Designing a minibinder against the VWFD domain of vitellogenin-3

A valine stands out at this site on the VWFD domain of Caenorhabditis elegans vitellogenin-3: its hydrophobic side chain sits on a strand just ahead of two arginines and three glutamates. An 87-residue minibinder is modelled against this surface. All structures and binding outcomes described here come from computation, and none has been measured.

Target sequence: ATCKVGQSEVSTFDNVIYRAPLTTCYSLVAKDCSEQPRFAVLAKKINKNSEELLVKVVRREEEIVVKKSDDKFLVKVDEKKVNPTELEQYNIEILGDNLIVIRLPHGEVRFDGYTVKTNMPSVASQNQLCGLCGNNDGERDNEFMTADNYETEDVEEFHRSYLLKNEECE

Starting binder sequence: SEQAEQLINILDSGAIELAEQGASTAETRAALKELRTIAQRMLEAGSGEERRRYLVELRERVAEKLERFADDPEMQEILDRVAAAAQ

Computed backbone of the complex, before any changes:
């Protein structure tokens, strides 16, 4: 199953499409919400006027931040810049000139600078995911479970619940 | 071994919680990674004596980090949970 998140639109793991404008605050795209979390994926706009995203992928031992600048991917691992020749040791791969792949436990994140795609096997993660991408449970109706663990039919309430506001972003 | 698994879970969950809240820094990630390395060695220890030695080391490093991060309430919460599990 694949979730796709762009600057204003989400296609969930269960193929529900809705409008969720990203801001310069991180939004939770997808996270392992089990008792033993293994990853989180977050995204925001680089600035208010850009369609380009900044993506954060958190694994148990590394925080990876990536953006595309001047047709190149700039990658930081634990806030240290990583040269392209070092990416393999972090299970990060650049395919062609315009796609970066970051491995997850039982899945991967694919990013082209504008759309973050999270690929997860449906069976392995169906009931334990949360975020803008939904829970990957194979059901399409009534699946807007907010970050506060209640269902809503209000898409704006749902997507707002995954926005991580702070004083440095808007 | 059960204790080591609990310690690893607390540290991994804490690292993800910090990153999610935007509270993660190079210093907090490094600190949690250091503690996780010690807990992993506890898990892989071949004897009770070896495991106890790593547990003592972990307790010492947690105490040091509680002082170092005294101004960081999110880290304090994580480190307090680690300290409790290390008892």
């Amino acid at each position: 199953a694949t979730c796709k998140v762009g600057q204003s639109e989400v296609s969930t793991f269960d193929n529900v499409i809705y409008r969720a404008p990203l801001t310069t605050c991180y939004s939770l795209v997808a996270k392992d919400c089990s008792e033993q979390p293994r990853f989180a994926v977050l995204a925001k706009k680089i600035n208010k006027n850009s369609e380009e995203l900044l993506v954060k992928v958190v694994r148990r031992e590394e925080e990876i931040v990536v953006k595309k600048s001047d047709d190149k991917f700039l990658v930081k691992v634990d806030e240290k810049k990583v040269n392209p020749t070092e990416l393999e040791q972090y299970n990060i791969e650049i395919l062609g000139d315009n796609l970066i792949v970051i491995r997850l436990p039982h899945g991967e994140v694919r990013f082209d600078g504008y759309t973050v795609k999270t690929n997860m096997p449906s069976v392995a993660s169906q009931n334990q995911l949360c975020g803008l991408c939904g829970n990957n449970d194979g059901e399409r109706d009534n699946e807007f479970m907010t970050a506060d663990n209640y269902e809503t039919e209000d898409v704006e309430e749902f997507h707002r619940s995954y926005l991580l506001k702070n004083e440095e972003c808007e | 071994s059960e204790q080591a698994e609990q310690l690893i879970n607390i540290l991994d969950s804490g690292a993800i919680e910090l990153a999610e809240q935007g509270a993660s820094t190079a210093e907090t990630r490094a600190a949690l990674k250091e503690l996780r390395t010690i807990a992993q060695r506890m898990l892989e220890a071949g004897s009770g004596e070896e495991r106890r030695r790593y547990l003592v080391e972990l307790r010492e490093r947690v105490a040091e980090k509680l002082e170092r991060f005294a101004d960081d309430p999110e880290m304090q919460e994580i480190l307090d949970r680690v300290a409790a599990a290390a008892q």

On the binder's first helix, Asn9 meets target Gln36, Ile16 rests against target Pro37, Phe39 and Val58, and Ala19 also touches that valine. Binder Asp12 and Glu20 form salt bridges with target Arg60 and Lys31, respectively. From the binder's second helix, Arg29 and Lys33 pair with target Asp78, and Arg36 with target Glu61. Each variant changes the working design, meaning the best binder so far, and is compared with it.

Variant 1. Ala15Phe and Ala19Val in the first helix accompany Ala26Pro in the second. Binder Ala15 has no steady contact, Ala19 touches target Val58, and Ala26 touches target Glu79. The variant ranks about the same and is not kept. Its placement on the target is uncertain, so the new side chains cannot be assigned partners.

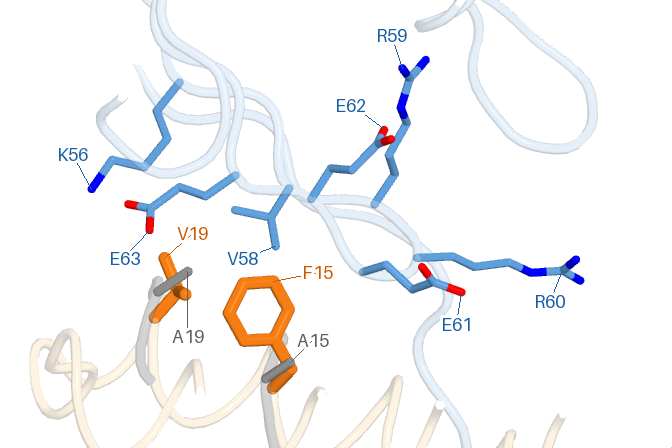
Ala19Val and Ala15Phe near target Lys56, Val58 and Glu63, with old side chains gray, new ones orange and target residues blue. Dashes in these pictures mark polar contacts in a single prediction; only those that persist from model to model count as bonds in the text.

Variant 2. Ala15Glu, Ile16Val and Gln21Tyr all fall in the first helix. Of the old residues, only Ile16 engages the target, at Pro37, Phe39 and Val58. The combination is predicted to impair binding and is dropped. No reliable bound arrangement emerges to show which change is responsible.

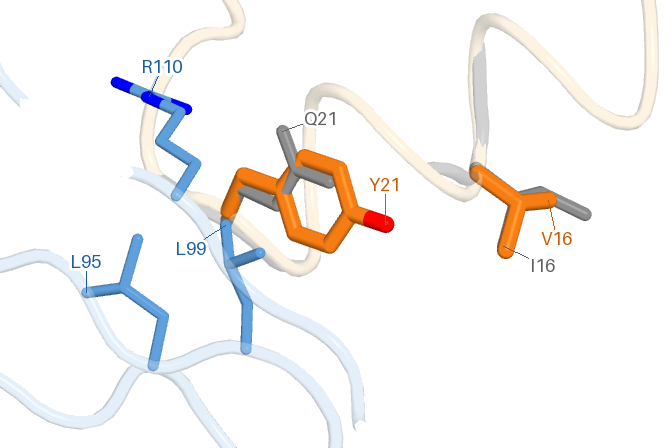
Ile16Val and Gln21Tyr with target Leu95, Leu99 and Arg110, the old binder overlaid on the new pose.

Variant 3. Ile10Ser puts a small polar side chain in place of a first-helix isoleucine that makes no lasting target contact. The ranking is essentially unchanged, and the starting sequence remains the working design. The modelled complex is too uncertain to say what the serine does.

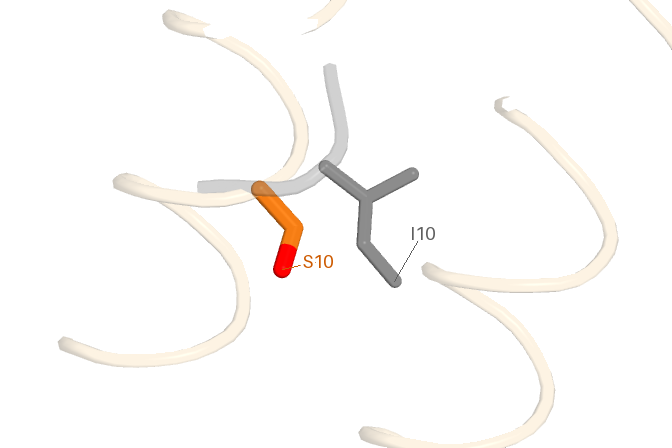
Ile10Ser, with no target residue near enough to draw.

Variant 4. Ile10Ser, Ala15Phe and Glu20Leu are made together. Binder Ile10 and Ala15 lack steady partners, while Glu20 lies against target Lys31 and pairs with its charge. This variant ranks worse and is set aside. Leucine cannot form that salt bridge, which may matter in this background, but there is no dependable pose to support the inference.

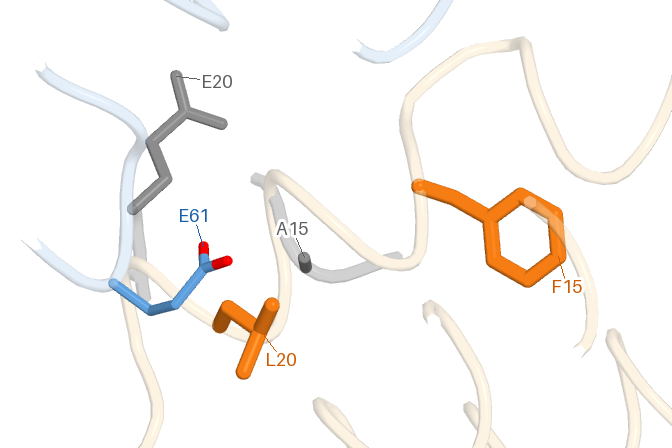
Glu20Leu and Ala15Phe with target Glu61, the old binder overlaid on the new pose.

Variant 5. Ser13Gly and Ile16Val in the first helix come with Thr37Ser in the second. Binder Ser13 grazes target Glu35 and Pro37, Ile16 sits on target Pro37, Phe39 and Val58, and Thr37 has no regular contact. The result ranks better and becomes the working design. Val16 keeps the isoleucine's partners and adds target Arg60, Gly13 brushes target Gln36 and Pro37, and Ser37 remains unengaged. Binder Glu17, Ala19 and Glu20 gain packing against target Pro37, Glu63 and Ala40, respectively, though losses include the salt bridge from binder Asp12. Smaller side chains may together let the helix settle more closely.

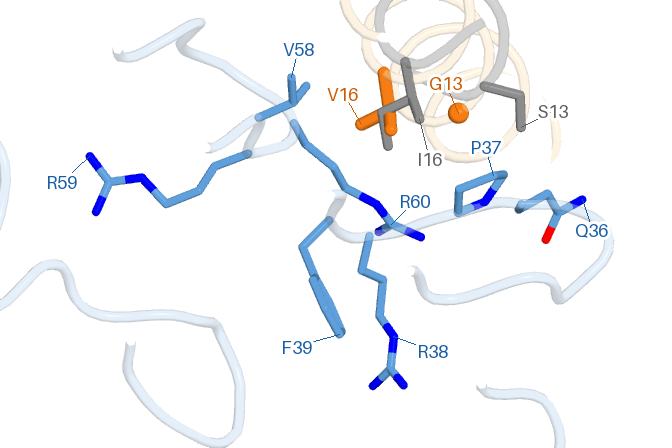
Ile16Val and Ser13Gly beside target Gln36, Pro37, Phe39, Val58 and Arg60.

Variant 6. Ala15Phe, Ala19Val and Glu20Leu make the first helix more hydrophobic. Binder Ala15 only skims target Arg60. Ala19 contacts target Val58 and Glu63, with a backbone hydrogen bond to target Lys56. Glu20 pairs with target Lys31 and lies against target Leu28, Ala40 and Leu42. The set is predicted to improve binding and is carried forward. Phe15 now covers target Val58, Glu61 and Glu62, Val19 retains the alanine's packing partners, and Leu20 meets target Lys31, Ala40 and Leu42. Greater burial of nonpolar surface is a plausible reason. These changes brought no gain in variants 1 and 4, so their value seems to depend on the surrounding sequence.

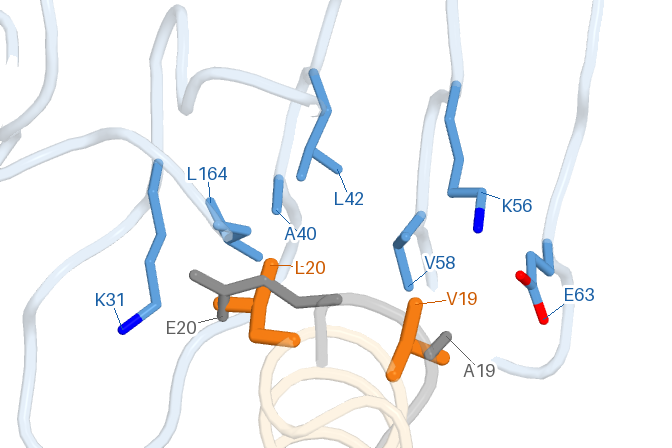
Glu20Leu and Ala19Val among target Lys31, Ala40, Leu42, Val58 and Glu63.

Variant 7. Ala26Pro and Glu44Asp alter the second helix, and Asp72Ser alters a loop. None of the old residues holds a steady target contact at this stage. The variant ranks level with the working design, which stays. Pro26 just reaches target Glu79, and the other new residues remain unengaged. Binder Ser24 regains a hydrogen bond to target Glu63 while binder Arg29 loses its salt bridge to target Asp78, possibly an even trade.

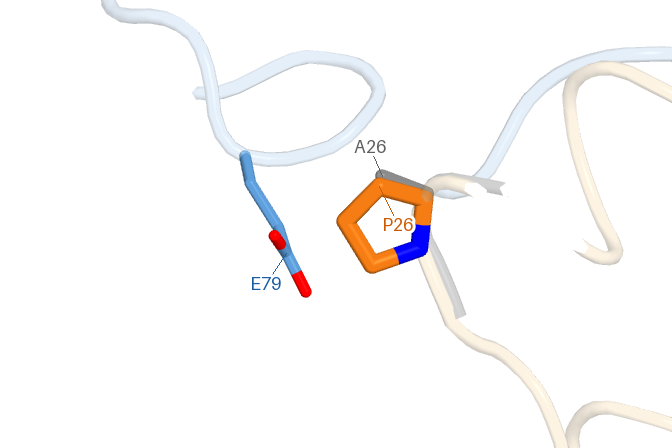
Ala26Pro beside target Glu79.

Variant 8. Ile10Ser is made alone, with the isoleucine now lightly touching target Gln36. Predicted binding is about the same, and the change is not adopted. Serine has the same marginal contact. Elsewhere, binder Ser24 gains its hydrogen bond to target Glu63, but binder Val16 loses target Val58 and binder Glu17 loses target Lys31 and Pro37.

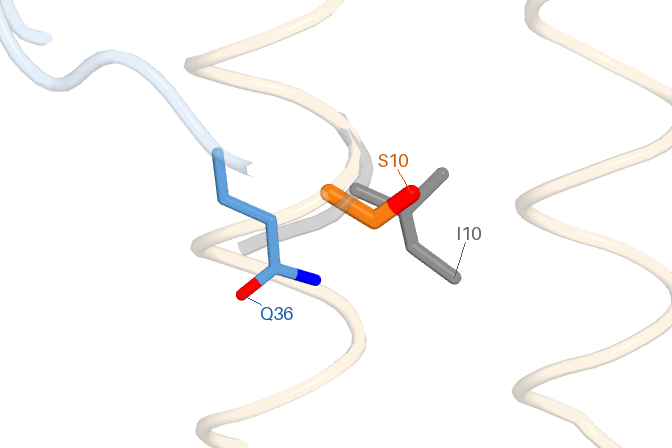
Ile10Ser next to target Gln36.

Variant 9. Gln21Lys in the first helix joins Glu44Asp and Asp72Ser, all at positions without steady target contacts. The variant ranks slightly better, and all three enter the working design. None of the new side chains engages the target. The hydrogen bond from binder Ser24 to target Glu63 returns, but it also did so in variants 7 and 8, so the contacts leave this small gain unexplained.

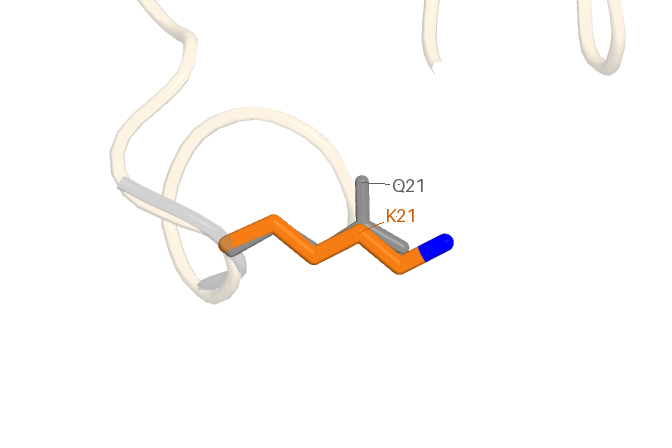
Gln21Lys, with no target residue within drawing range.

Variant 10. Asp12Asn, Val16Tyr and Leu20Met run along the first helix's contact face. Binder Asp12 touches target Arg60, Val16 touches target Pro37, Phe39 and Val58, and Leu20 touches target Lys31 and Leu42. This is expected to be a weaker binder and is discarded. The pose shifts, with Tyr16 spreading over the site and hydrogen bonding to the target backbone at Arg38, Phe39 and Arg60. Met20 moves to target Leu28 and Leu164, and Asn12 disengages. Binder Phe15 loses target Val58 and Glu62, and binder Glu17 loses its salt bridge to target Lys31. The bulky tyrosine may make its contacts at its neighbours' expense.

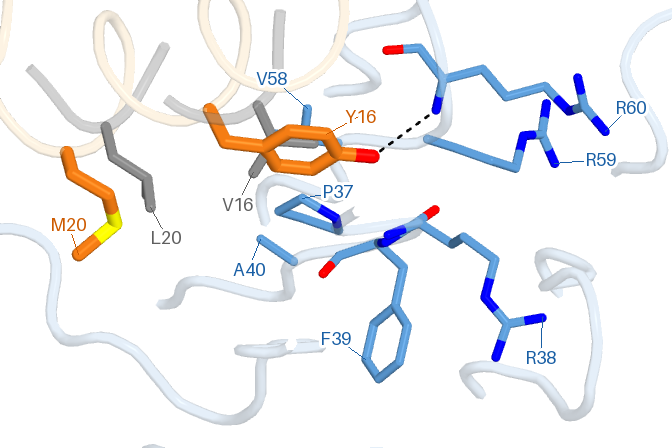
Val16Tyr and Leu20Met with target Pro37, Arg38, Phe39, Val58 and Arg60.

Variant 11. Phe15Gln, Val16Ile and Val19Leu replace binder residues that all touch target Val58. Phe15 also meets target Glu61 and Glu62, Val16 target Pro37 and Phe39, and Val19 target Glu63. The variant ranks far worse and is not retained. It has no trustworthy placement, so lost aromatic packing and crowding around the target valine are only possible explanations.

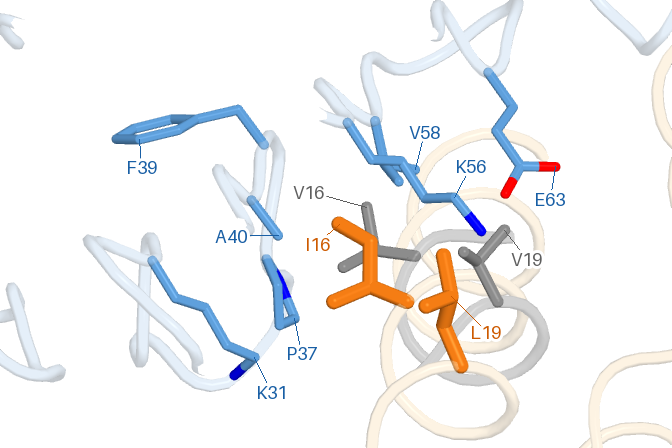
Val16Ile and Val19Leu near target Pro37, Phe39, Val58 and Glu63.

Variant 12. Arg29Tyr and Arg36Tyr remove positive charges from the second helix. Binder Arg29 pairs with target Glu63 and Glu79 and leans on target Asp78. Binder Arg36 pairs with target Glu61, close to the like charge of target Arg60. The changes are predicted to impair binding severely, so both arginines stay. Although no clear pose results, the likely cause is that neutral tyrosines cannot replace salt bridges to this acidic surface. Which arginine matters more is unresolved.

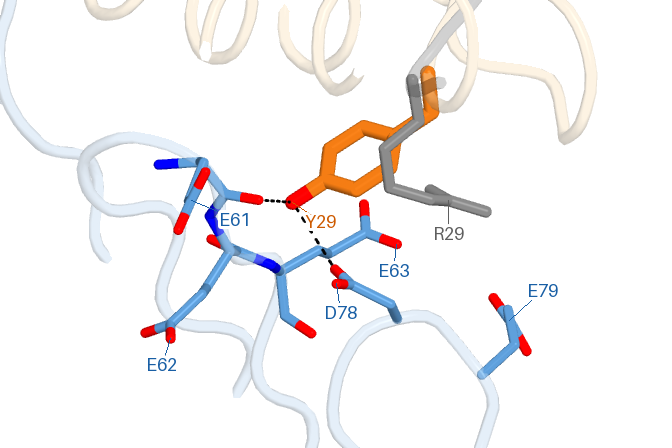
Arg29Tyr with target Glu61, Glu62, Glu63, Asp78 and Glu79.

Variant 13. Glu17Asp shortens a first-helix side chain that pairs with target Lys31, and Leu20Tyr enlarges one that touches target Lys31 and Leu42. Expected to be a slightly stronger binder, this variant becomes the working design. Asp17 preserves the salt bridge and adds target Pro37, while Tyr20 spans target Leu28, Lys31, Ala40, Leu42 and Leu164. Broader coverage of this mostly nonpolar patch may help, although binder Ser24 and Arg29 give up contacts with target Glu63 and Asp78, respectively.

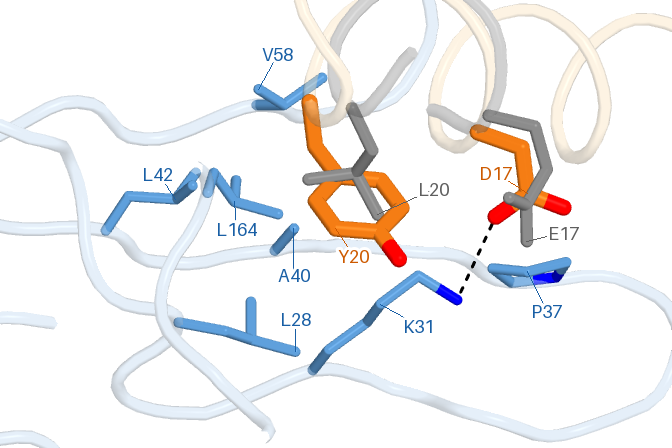
Leu20Tyr and Glu17Asp among target Leu28, Lys31, Pro37, Leu42 and Leu164.

Variant 14. Phe15Gln, Val16Ile and Tyr20Glu are combined. Binder Phe15 lies on target Val58, Glu61 and Glu62, Val16 on target Pro37 through Phe39 and Val58, and Tyr20 on the patch around target Leu42. The ranking hardly moves, and the working design stands. Gln15 hydrogen bonds to target Glu63, Ile16 adds target Lys31, and Glu20 takes over the salt bridge to that lysine from binder Asp17. Polar contacts seem to offset the lost aromatic packing. Variant 11 shared Gln15 and Ile16, which casts suspicion on its Leu19, though binder positions 17 and 20 also differ.

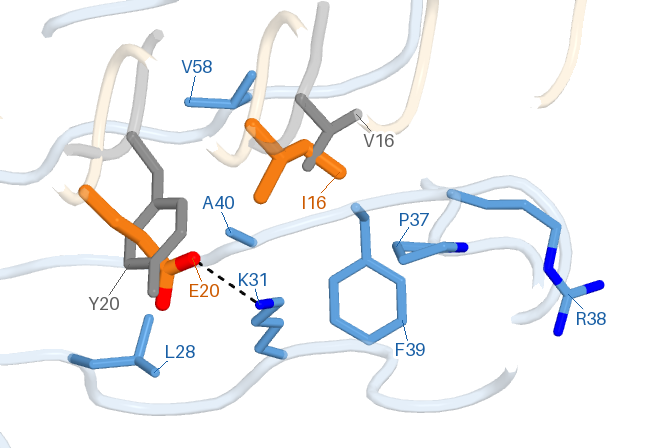
Val16Ile and Tyr20Glu near target Leu28, Lys31, Pro37, Phe39 and Val58.

Variant 15. Tyr20Leu alone removes the ring that reaches target Leu28, Lys31, Ala40, Leu42 and Leu164. No appreciable difference in binding is predicted, and tyrosine is retained. Leucine still meets target Lys31, Leu42 and Leu164, while binder Phe15, Ser24 and Arg29 gain contacts. Either side chain appears adequate, so the gain in variant 13 cannot be credited to tyrosine alone.

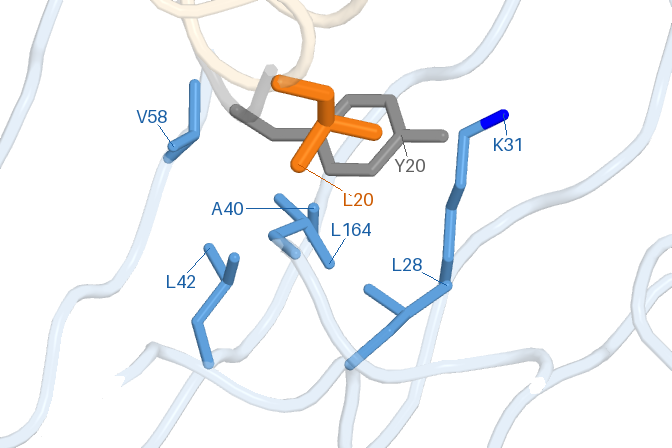
Tyr20Leu facing target Leu28, Lys31, Ala40, Leu42 and Leu164.

Variant 16. Val16Phe, Tyr20Glu and Lys33Pro affect both contacting helices. Binder Val16 sits against target Pro37 through Phe39 and Val58, and Tyr20 covers the patch around target Leu42. Lys33 pairs with target Asp78 and hydrogen bonds to the backbone of target Glu61. The combination ranks far worse and is dropped. Its pose is unresolved. Since Glu20 was tolerated in variant 14, likelier causes are crowding by Phe16 or the proline, which removes a charge and can disrupt a helix.

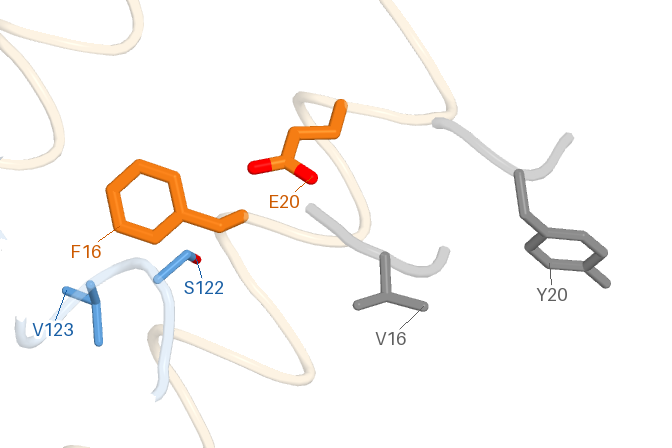
Val16Phe and Tyr20Glu with target Ser122 and Val123, the old binder overlaid on the new pose.

Variant 17. Ile10Thr, Val19Phe and Tyr20Gln all lie in the first helix. Binder Ile10 grazes target Gln36, Val19 rests on target Val58 and Glu63, and Tyr20 covers target Leu42 and its neighbours. A much weaker binder is expected, and the working design is unchanged. Phenylalanine may be too large for position 19, and glutamine may sacrifice nonpolar packing, but no reliable complex is available to separate these ideas.

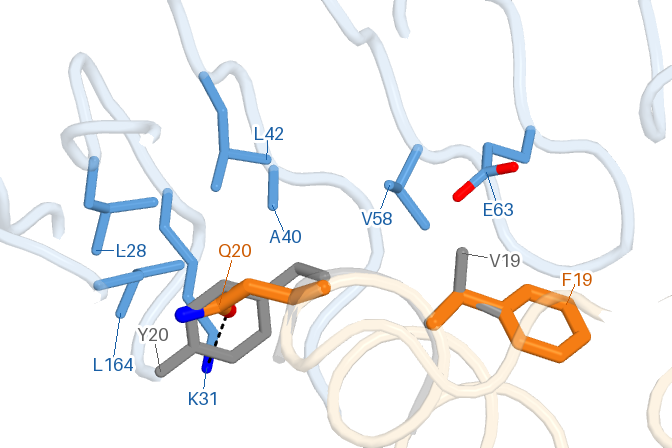
Tyr20Gln and Val19Phe near target Leu28, Lys31, Leu42, Val58 and Glu63.

Variant 18. Ile10Ser again replaces the isoleucine that brushes target Gln36. The variant ranks better and is kept. Serine makes the same faint contact, and nothing else in the contacts accounts for the gain. The same change was neutral in variants 3 and 8, so its benefit appears specific to this background.

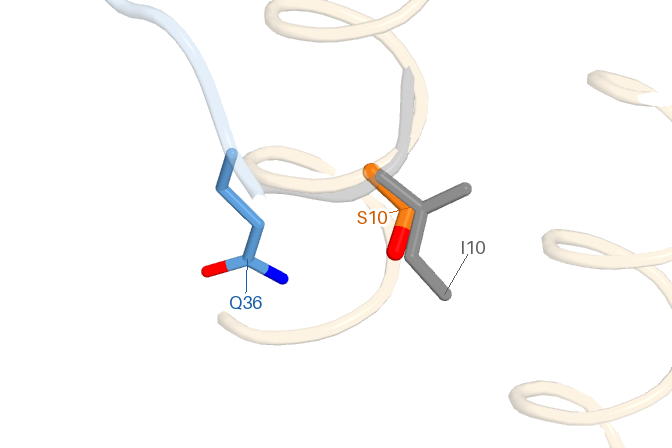
Ile10Ser alongside target Gln36.

Variant 18 is the best design overall, ranking far better than the start, with a confidently predicted interface. Relative to the starting binder it carries Ile10Ser, Ser13Gly, Ala15Phe, Ile16Val, Glu17Asp, Ala19Val, Glu20Tyr, Gln21Lys, Thr37Ser, Glu44Asp and Asp72Ser.

Final binder sequence: SEQAEQLINSLDGGFVDLVYKGASTAETRAALKELRSIAQRMLDAGSGEERRRYLVELRERVAEKLERFADSPEMQEILDRVAAAAQ

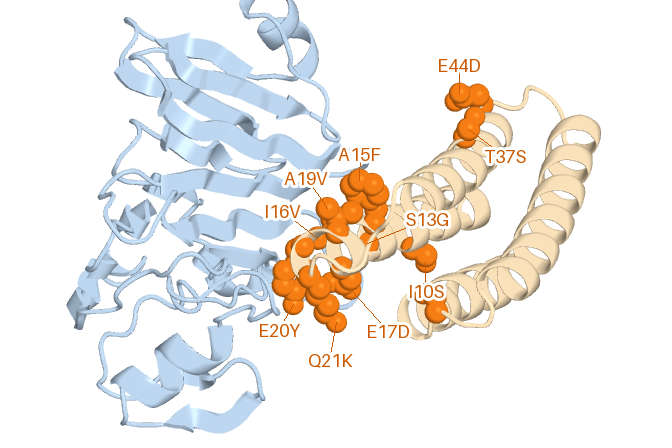
The final complex, with the target pale blue, the binder pale orange and side chains that differ from the start as orange spheres.

The predictions favor a first helix that surrounds target Val58 with binder Phe15, Val16 and Val19. Position 16 suits a compact branched side chain, valine or isoleucine, and position 19 suits valine. Tyrosine or leucine at binder position 20 covers the patch around target Leu42, beside an acid at position 17 that pairs with target Lys31. A more polar combination of Gln15, Ile16 and Glu20 ranks comparably in the one background tested. At the edge, binder Asn9 and Asp12 meet target Gln36 and Arg60, and serine is favored at position 10 only in the final background.

On the second helix, the predictions favor positive charge facing the target's acidic residues. Binder Lys33 pairs with target Asp78 and binder Arg36 with target Glu61, and Arg29 is worth retaining although it has no steady contact in the final model. The choices to avoid, each seen only alongside other changes, are aromatic residues at binder position 16, leucine or phenylalanine at 19, proline at 33, and the joint loss of the arginines at 29 and 36.